Designing a minibinder against 3-oxoacyl-(ACP) reductase

A phenylalanine on one of the target's helices is the landmark of this site, with valine and tyrosine nearby and loops offering methionines, acidic side chains and backbone groups. The target is 3-oxoacyl-(ACP) reductase from Hyphomicrobiales, and the binder is a helical protein of 64 residues. All structures and binding effects here are computed, and none has been tested experimentally.

Target sequence: MAIVTGGARGIGFAIARKLSDDGAAVVIIDRDADALGSARMRIGADRPLLTAMADVSSAADMERVAAEALAAFGSIDVLCPNAAIFDSAPLDTMEEALWDRLMSVNLKGVFLAVKACLPAMKRQRYGRIVASSSITGNRTAIAGMAHYASTKAGINGFVRAAALELASFGISVNAVEPGHVMTEGAGPMYDAEFKAAVEAYIPLGRFASPADIAEAVTFLASERAGYITGQTLTVDGGLTLREYPAGYPKSTA

Starting binder: MFEELQAILEKYKDSDDAAAVRKDLSALFRKEIKELKESGNFSDEDIMQVAGLIMIGVMQWLNR

In silico complex, binder last:
């Protein structure tokens, strides 16, 4: 049984679908009721699935959903904290309320989801926690995204500390760091010139799909990853590996 | 760029017209790249910073 936050669309839905395809009962958490309805239909009525509308920044909401998951499926074996919001602003005009909102959803939301699942995971002496982090803040940065980058760097710090604390209970804690992902919603928003501009800087020559990210997440969540904890895995097509800036001259010979 | 990006997102915060959002964001991307090239001193990293902000803007609108 797996819980995925932000699971109704994009990377979160790909994670939820892959877990369902692998035979797990899945609880999808999202704040968007229409997206939850669509996700239910796309997974199919014959799969064990619960959808829950909740705010990951609310301790009460997360406790309620954990209780609902236990009531429906009897255990909580996997947690994928994936919910996030996005924003950009220059540092000198960034509103404090916006800073607090990103911290609340992107970072506190990971903590609250884990905290809500721990009673069950400790009782079971088993758990897999795989958070969605980012290359932003951990490998690279974008000017104007100091708040977002701070939340994603914070996830990696949380993962290391939580992994040490929870290991004696048979619980592992890891993260993935996606690069540039072409979600179903985002793909139509990019024209061909834009796509080509971005893909030129990705060594594997293309955007990641949500499925590329979900494969890494579900591996870390699987029985086969039982000796992996406290790790953060970059899934970026090689984007952040370059020793030289992209765009130094190719051979002119 | 931040002011123009914010203005686009505010313009469409209650809209489902993805084609209009795409058109305005594509135009912003092209304008910013043109200004970078006209500056005479830009790198691929500068281009990727602009692209990154466009991608974040798309994600913001999708989650509005």
């Amino acid at each position: 049984m797996a819980i995925v936050t932000g699971g109704a669309r994009g990377i979160g839905f790909a994670i939820a679908r892959k877990l369902s395809d692998d035979g797990a009962a899945v609880v999808i958490i999202d704040r968007d009721a229409d997206a939850l309805g669509s996700a239910r239909m796309r997974i199919g009525a014959d799969r064990p699935l619960l959808t829950a509308m909740a705010d990951v920044s609310s301790a009460a909401d997360m406790e309620r959903v954990a209780a609902e998951a236990l009531a429906a499926f009897g255990s909580i074996d996997v947690l994928c904290p994936n919910a996030a919001i996005f924003d950009s602003a220059p540092l000198d005009t960034m509103e404090e309320a916006l800073w607090d909102r990103l911290m609340s959803v992107n970072l506190k939301g990971v903590f609250l989801a884990v905290k809500a699942c721990l009673p069950a995971m400790k009782r079971q002496r088993y758990g897999r926690i795989v958070a969605s982090s980012s290359i932003t803040g951990n490998r690279t940065a974008i000017a104007g995204m100091a708040h977002y980058a701070s939340t994603k760097a914070g996830i990696n710090g949380f993962v290391r500390a939580a992994a040490l604390e929870l290991a004696s209970f048979g619980i592992s804690v890891n993260a993935v760091e996606p690069g540039h992902v072409m979600t179903e919603g985002a793909g139509p928003m990019y024209d061909a010139e834009f796509k080509a501009a971005v893909e030129a800087y990705i060594p594997l020559g293309r955007f990641a799909s949500p499925a590329d990210i979900a494969e890494a997440v579900t591996f870390l969540a699987s029985e086969r990853a039982g000796y992996i904890t406290g790790q953060t895995l970059t899934v970026d097509g090689g984007l952040t590996l370059r020793e030289y800036p992209a765009g130094y001259p190719k051979s002119t010979a | 760029m931040f002011e123009e990006l914010q203005a686009i997102l505010e313009k469409y915060k209650d809209s489902d017209d993805a084609a209009a959002v795409r058109k305005d964001l594509s135009a912003l991307f092209r304008k910013e790249i043109k200004e970078l090239k006209e500056s005479g001193n830009f790198s691929d990293e500068d281009i990727m910073q602009v692209a990154g902000l466009i991608m974040i803007g798309v994600m913001q609108w999708l989650n509005r």

Edits are always in the binder, while Arg9, Arg31 and all residues numbered above 64 belong to the target. Each mutant is built on and compared with the incumbent, the best design so far.

Does binding get worse or better with p.Gln49Asp + p.Leu62Glu? Gln49 hydrogen-bonds to the backbone of Ala141 and Ala143, and Leu62 rests on Gly185 and Ala186. Worse, the prediction says. The pose shifts, Asp49 finds no steady partner, and Glu62 only grazes the target. Carboxylates probably suit neither spot, as they cannot donate hydrogen bonds and are costly to bury.

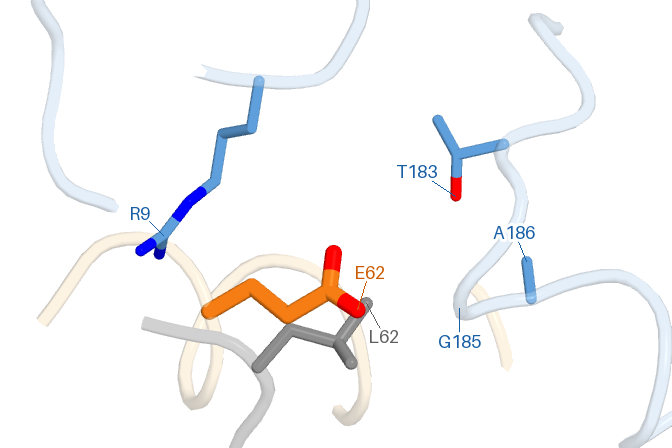
The p.Leu62Glu edit, old side chain gray and new orange, with target Arg9, Thr183, Gly185 and Ala186 in blue. Throughout, dashed lines are the polar contacts of just the one model drawn; only those that persist from model to model count as bonds in the text.

Suppose someone swaps in p.Phe29Val + p.Gly52Asp, where Phe29 lies against Phe194 and Gly52 skims Ile142. Is that an upgrade? No, a predicted downgrade. Val29 hardly reaches Phe194, and Asp52 presses on Ile142 while Gln49 loses its backbone bonds. Lost aromatic packing and crowding of the loop may both contribute.

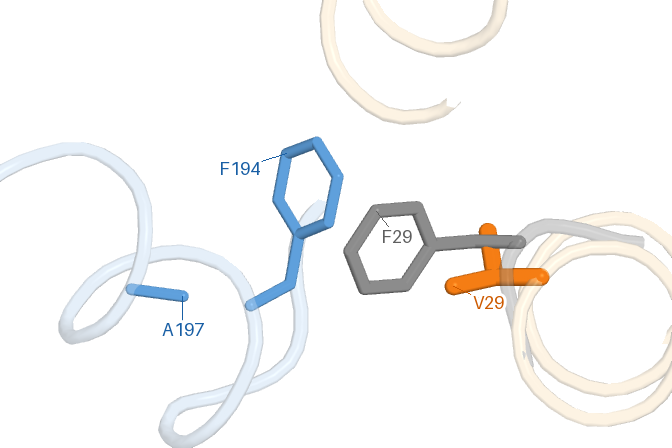
The p.Phe29Val edit beside target Phe194 and Ala197.

Up, down or flat: how does p.Ile47Val + p.Gln49Asn affect binding? Ile47 brushes Tyr201, and Gln49 holds the loop from Ala141 to Ala143. Flat, as modelled, so the incumbent stays. Val47 settles against Tyr201, and Asn49 keeps the Ala143 bond, suggesting that a shorter amide can serve.

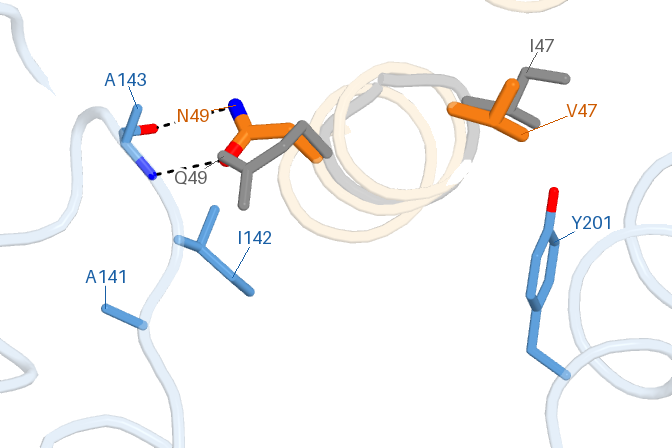
The p.Ile47Val + p.Gln49Asn edits with target Ala141, Ile142, Ala143 and Tyr201.

Is binding worse or better with p.Ala51Gln + p.Met55Ile? Ala51 touches Phe194, and Met55 sits among His180, Tyr190, Phe194, Val198 and Phe207. Better, by prediction, and both edits carry forward. Gln51 extends to Val198 and Tyr201 and hydrogen-bonds to the Ala197 backbone, while Ile55 keeps all its pocket partners except Phe207. Glutamine's reach is a plausible reason, though neither edit is tested alone.

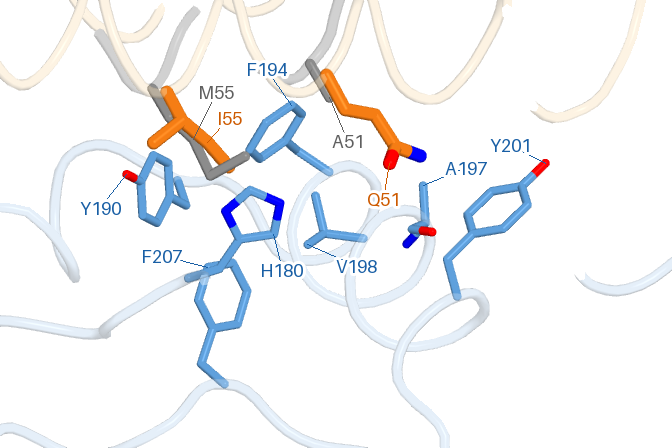
The p.Ala51Gln + p.Met55Ile edits among target His180, Tyr190, Phe194, Ala197, Val198 and Tyr201.

Would p.Phe2Leu + p.Phe29Ser + p.Gln51Tyr + p.Gly52Met be an upgrade? Phe2 covers Ala89, Pro90, Ala143 and Gly144, Phe29 and Gln51 meet Phe194, and Gly52 lies near Ile142. No, a large predicted downgrade. Leu2 covers less, Ser29 nearly loses Phe194, Tyr51 packs without the Ala197 bond, and Met52 meets Ile142. The added bulk apparently cannot make up for the losses.

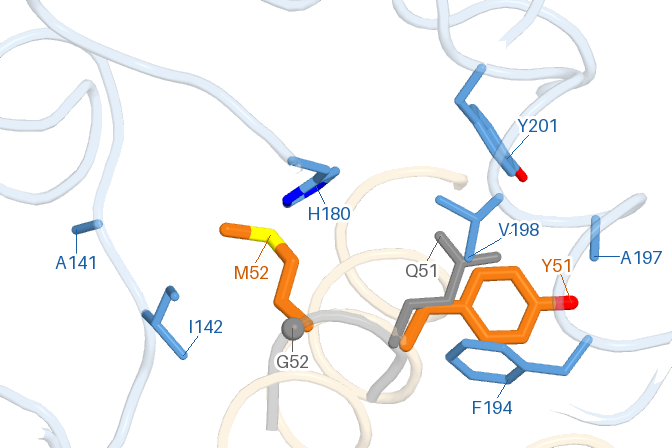
The p.Gln51Tyr + p.Gly52Met edits with target Ile142, Phe194, Ala197, Val198 and Tyr201.

Up, down or flat for p.Val21Met + p.Arg30Tyr? Val21 touches Met189, and Arg30 forms salt bridges with Asp191 and Glu193. Sharply down, in the prediction. No reliable pose emerges, so the new contacts are unknown. Tyrosine cannot replace the positive charge facing those acids, and methionine may crowd Met189.

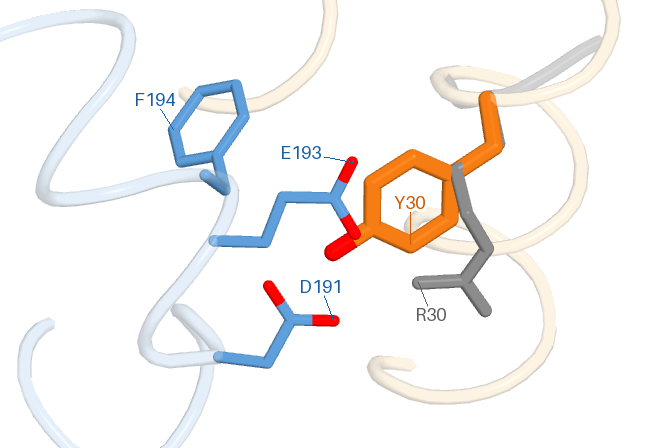
The p.Arg30Tyr edit, laid onto the incumbent's pose, with target Asp191, Glu193 and Phe194.

Does p.Glu45Arg + p.Ile55Lys make binding worse or better? Glu45 rests on Pro245, and Ile55 fills the pocket beside Tyr190 and Phe194. Far worse is the computed answer. The binder cannot be placed with confidence. Burying lysine's charge in a largely nonpolar pocket is a likely cause, although Arg45 may share the blame.

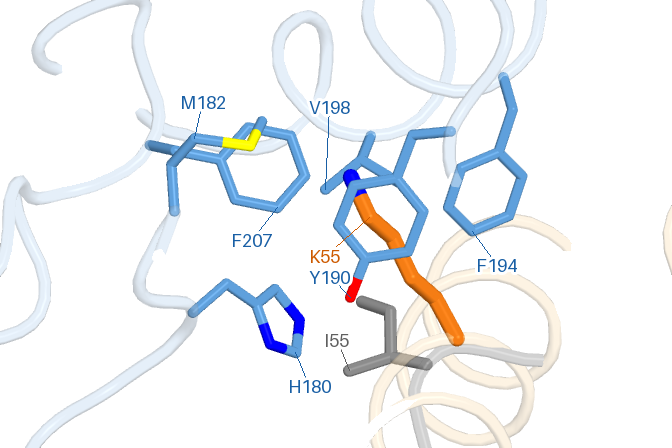
The p.Ile55Lys edit, laid onto the incumbent's pose, among target His180, Tyr190, Phe194, Val198 and Phe207.

Suppose the mutant is p.Gln51Val + p.Leu53Val, changing the residue bonded to Ala197 and one leaning on Ile142. Is that an upgrade? No, a modelled downgrade. Val51 keeps Phe194 and Val198 but loses Tyr201 and the hydrogen bond, and Val53 scarcely meets its loop. Both valines seem too short.

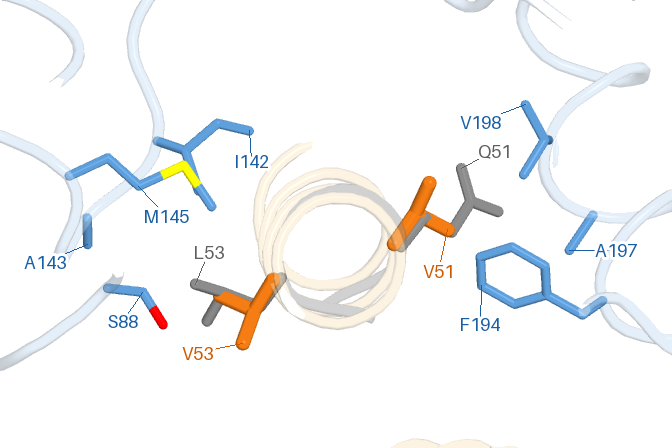
The p.Gln51Val + p.Leu53Val edits with target Ile142, Ala143, Phe194, Ala197 and Val198.

Up, down or flat with p.Met48Trp + p.Gln51Trp? Met48 contacts Tyr201 and Leu239, and Gln51 lies along the Phe194 helix. Predicted binding goes far down. Both rings find partners, with Trp48 adding Pro245, but the Ala197 bond disappears, Ile47 leaves Tyr201 and Ile55 leaves Val198. The large rings may prop their neighbours off the target.

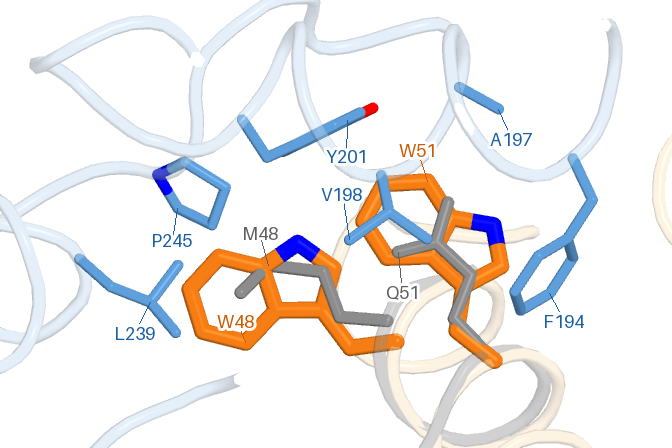
The p.Met48Trp + p.Gln51Trp edits with target Phe194, Val198, Tyr201, Leu239 and Pro245.

Is p.Phe29Tyr + p.Phe42Tyr + p.Ile56Thr + p.Leu62Val worse or better? Phe29 touches Phe194 and Ala197, loop residue Phe42 has no steady target partner, Ile56 meets Phe86 and Met145, and Leu62 covers Gly185 and Ala186. Better, as computed, and this becomes the incumbent. Tyr29 keeps Phe194, Thr56 keeps Met145, Val62 keeps Gly185, and Tyr42 stays off the interface. These reduced contacts do not explain the gain.

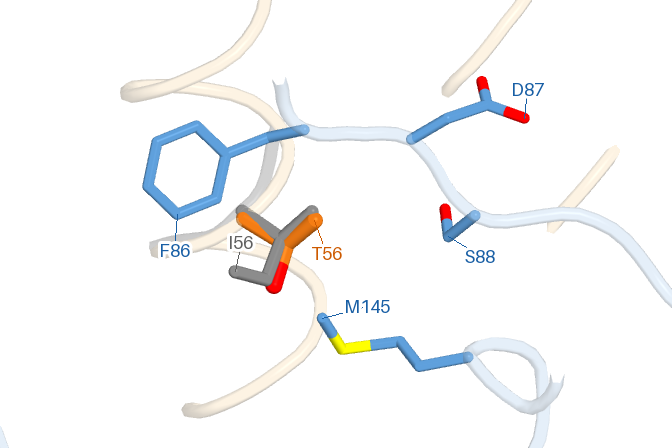
The p.Ile56Thr edit beside target Phe86, Asp87, Ser88 and Met145.

Would p.Arg22Gln + p.Ser26Phe + p.Gly52Ala + p.Ile55Tyr be an upgrade? Arg22 spans Pro188 to Asp191, Ser26 hydrogen-bonds to Asp191, Gly52 skims Ile142, and Ile55 occupies its pocket. No, a steep downgrade is predicted. Gln22 bonds to the loop backbone and Ala52 meets Ile142, but Phe26 gives up the Asp191 bond, and Arg30 loses its bridge to Glu193. Tyr55 reaches the Val181 backbone while leaving Phe194 and Val198. The new rings probably displace more useful interactions than they add.

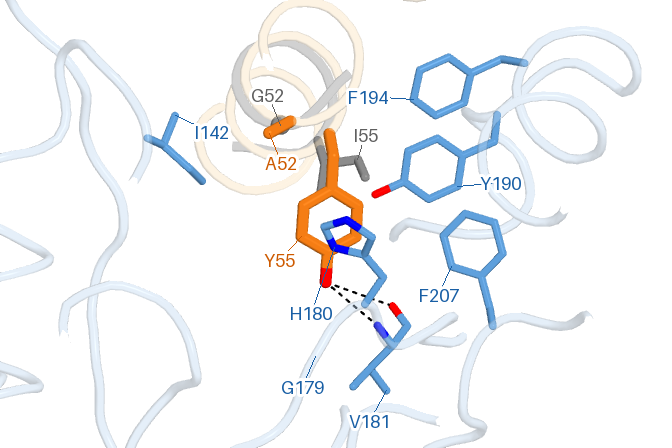
The p.Gly52Ala + p.Ile55Tyr edits with target Ile142, His180, Val181, Tyr190, Phe194 and Phe207.

Up, down or flat for p.Ile55Met + p.Asn63Ser? Ile55 contacts His180, Tyr190, Phe194 and Val198, and the Asn63 backbone bonds to the target's Arg31. Flat, by prediction, so neither edit is kept. Met55 regains Phe207, while Ser63 only brushes Arg9 and Arg31. The pocket appears to accept either nonpolar side chain.

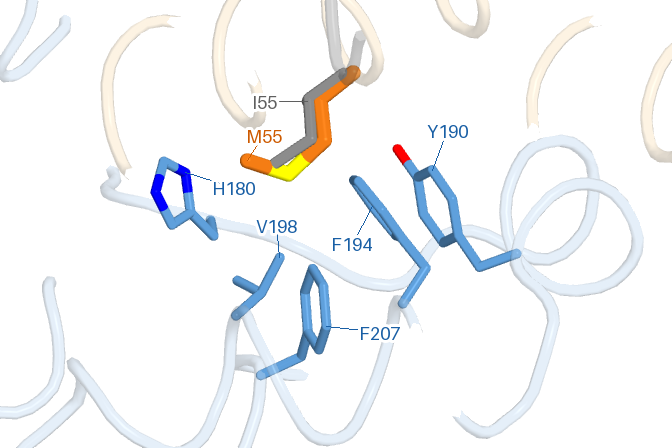
The p.Ile55Met edit among target His180, Tyr190, Phe194, Val198 and Phe207.

Does binding get worse or better with p.Leu25Tyr + p.Trp61Tyr? Leu25 grazes Met189, and Trp61 lies against it. Better, in the model, and both edits are kept. Each tyrosine meets Met189 much as its predecessor does, and Gln60 gains a hydrogen bond to the Phe86 backbone. The benefit may be indirect, since the edited residues' contacts do not account for it.

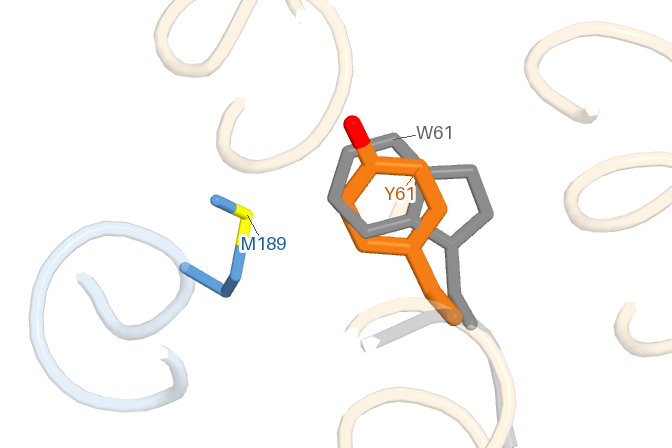
The p.Trp61Tyr edit beside target Met189.

Suppose someone swaps in p.Ala18Gln + p.Gln51Ile, where Ala18 just reaches Pro188 and Met189 and Gln51 bonds to Ala197. Is that an upgrade? No, more of a predicted wash, and the incumbent stays. Gln18 packs against Pro188 and Met189, and Ile51 covers Phe194, Ala197, Val198 and Tyr201. Added packing may offset the lost hydrogen bond.

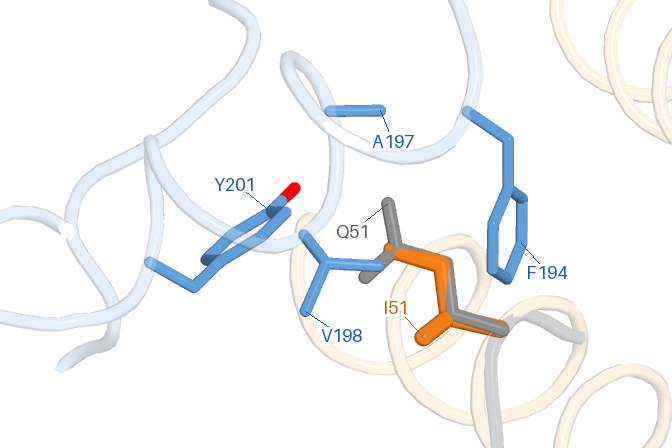
The p.Gln51Ile edit with target Phe194, Ala197, Val198 and Tyr201.

Up, down or flat with p.Gln6Lys + p.Ile47Val + p.Gln49Asn + p.Thr56Val? Gln6 skims Asp87 and Ser88, Ile47 meets Tyr201, Gln49 holds the Ala143 loop, and Thr56 touches Asp87 and Met145. Flat, as computed, so nothing carries forward. Lys6 has no steady partner, and the others keep most of their contacts, which probably explains the tie.

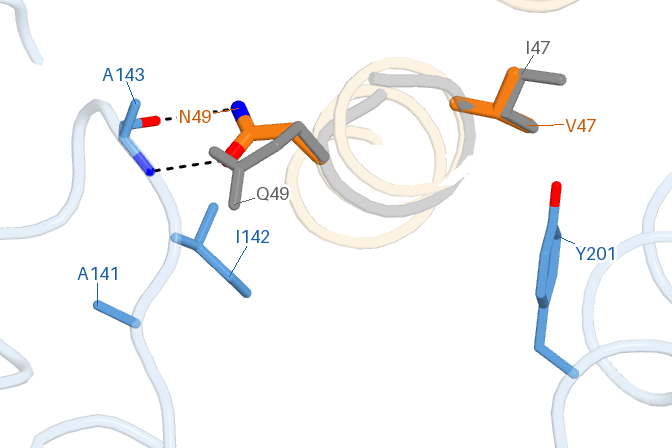
The p.Ile47Val + p.Gln49Asn edits near target Ala141, Ile142, Ala143 and Tyr201.

Is binding worse or better with p.Arg22Lys + p.Val62Leu? Arg22 bonds to the Pro188 backbone and lies along Met189, Tyr190 and Asp191, while Val62 covers Gly185 and Ala186. Much worse, the prediction says, with no trustworthy pose. Earlier incumbents accommodate Leu62, so suspicion falls on losing arginine's broad hydrogen-bonding group, though that edit is not isolated.

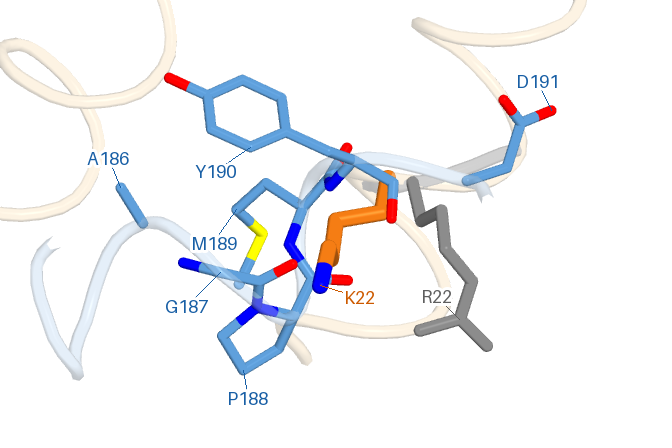
The p.Arg22Lys edit, laid onto the incumbent's pose, along target Ala186 to Asp191.

Would p.Arg22Lys + p.Leu53Tyr be an upgrade, given that Arg22 bonds to Pro188 and Leu53 rests on Ile142? No, a downgrade is predicted. Lys22 keeps the packing but loses the Pro188 bond, while Tyr53 adds a bond to the Ala143 backbone. This again suggests that positive charge alone cannot replace arginine.

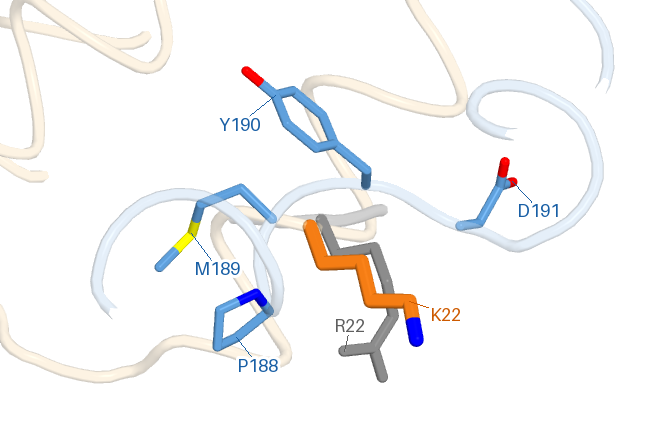
The p.Arg22Lys edit with target Pro188, Met189, Tyr190 and Asp191.

The best design overall carries p.Leu25Tyr + p.Phe29Tyr + p.Phe42Tyr + p.Ala51Gln + p.Met55Ile + p.Ile56Thr + p.Trp61Tyr + p.Leu62Val. It is predicted to bind far better than the start, with a confidently modelled interface.

Final binder: MFEELQAILEKYKDSDDAAAVRKDYSALYRKEIKELKESGNYSDEDIMQVQGLIITGVMQYVNR

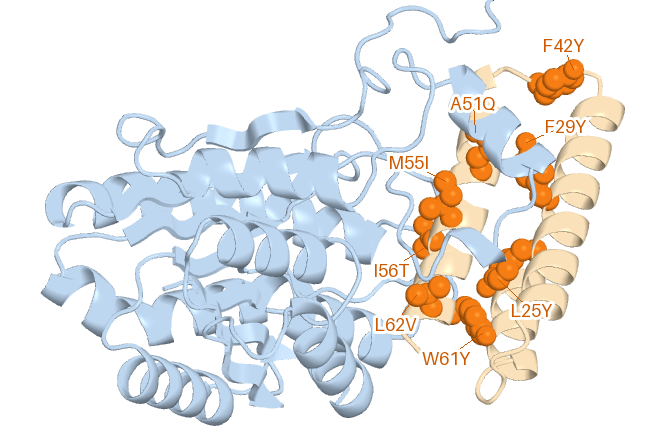
The final complex, target pale blue and binder pale orange, with side chains that differ from the start as orange spheres.

What does this target want from a binder? Because every mutant combines edits, the preferences at single positions are inferences. The predictions favor surrounding the target's Phe194 with an aromatic ring at binder position 29, isoleucine or methionine at 55, and a medium-sized side chain at 51 that reaches Tyr201, either glutamine with its backbone bond or isoleucine.

Around that core, they favor keeping the binder's polar anchors: Arg22 on the Pro188 backbone, Ser26 on Asp191, Arg30 between Asp191 and Glu193, and an amide at 49 against the Ala143 loop. The best design also has Phe2 over Pro90, Leu53 on Ile142, Tyr61 on Met189, and compact side chains at 56 and 62.

The predictions disfavor mutants that put acids at 49, 52 or 62, lysine or tyrosine at 55, large rings at 48 or 51, small residues at 29, or lysine at 22. Every mutant that replaces Gly52 also fares worse, so glycine is the safest choice opposite Ile142.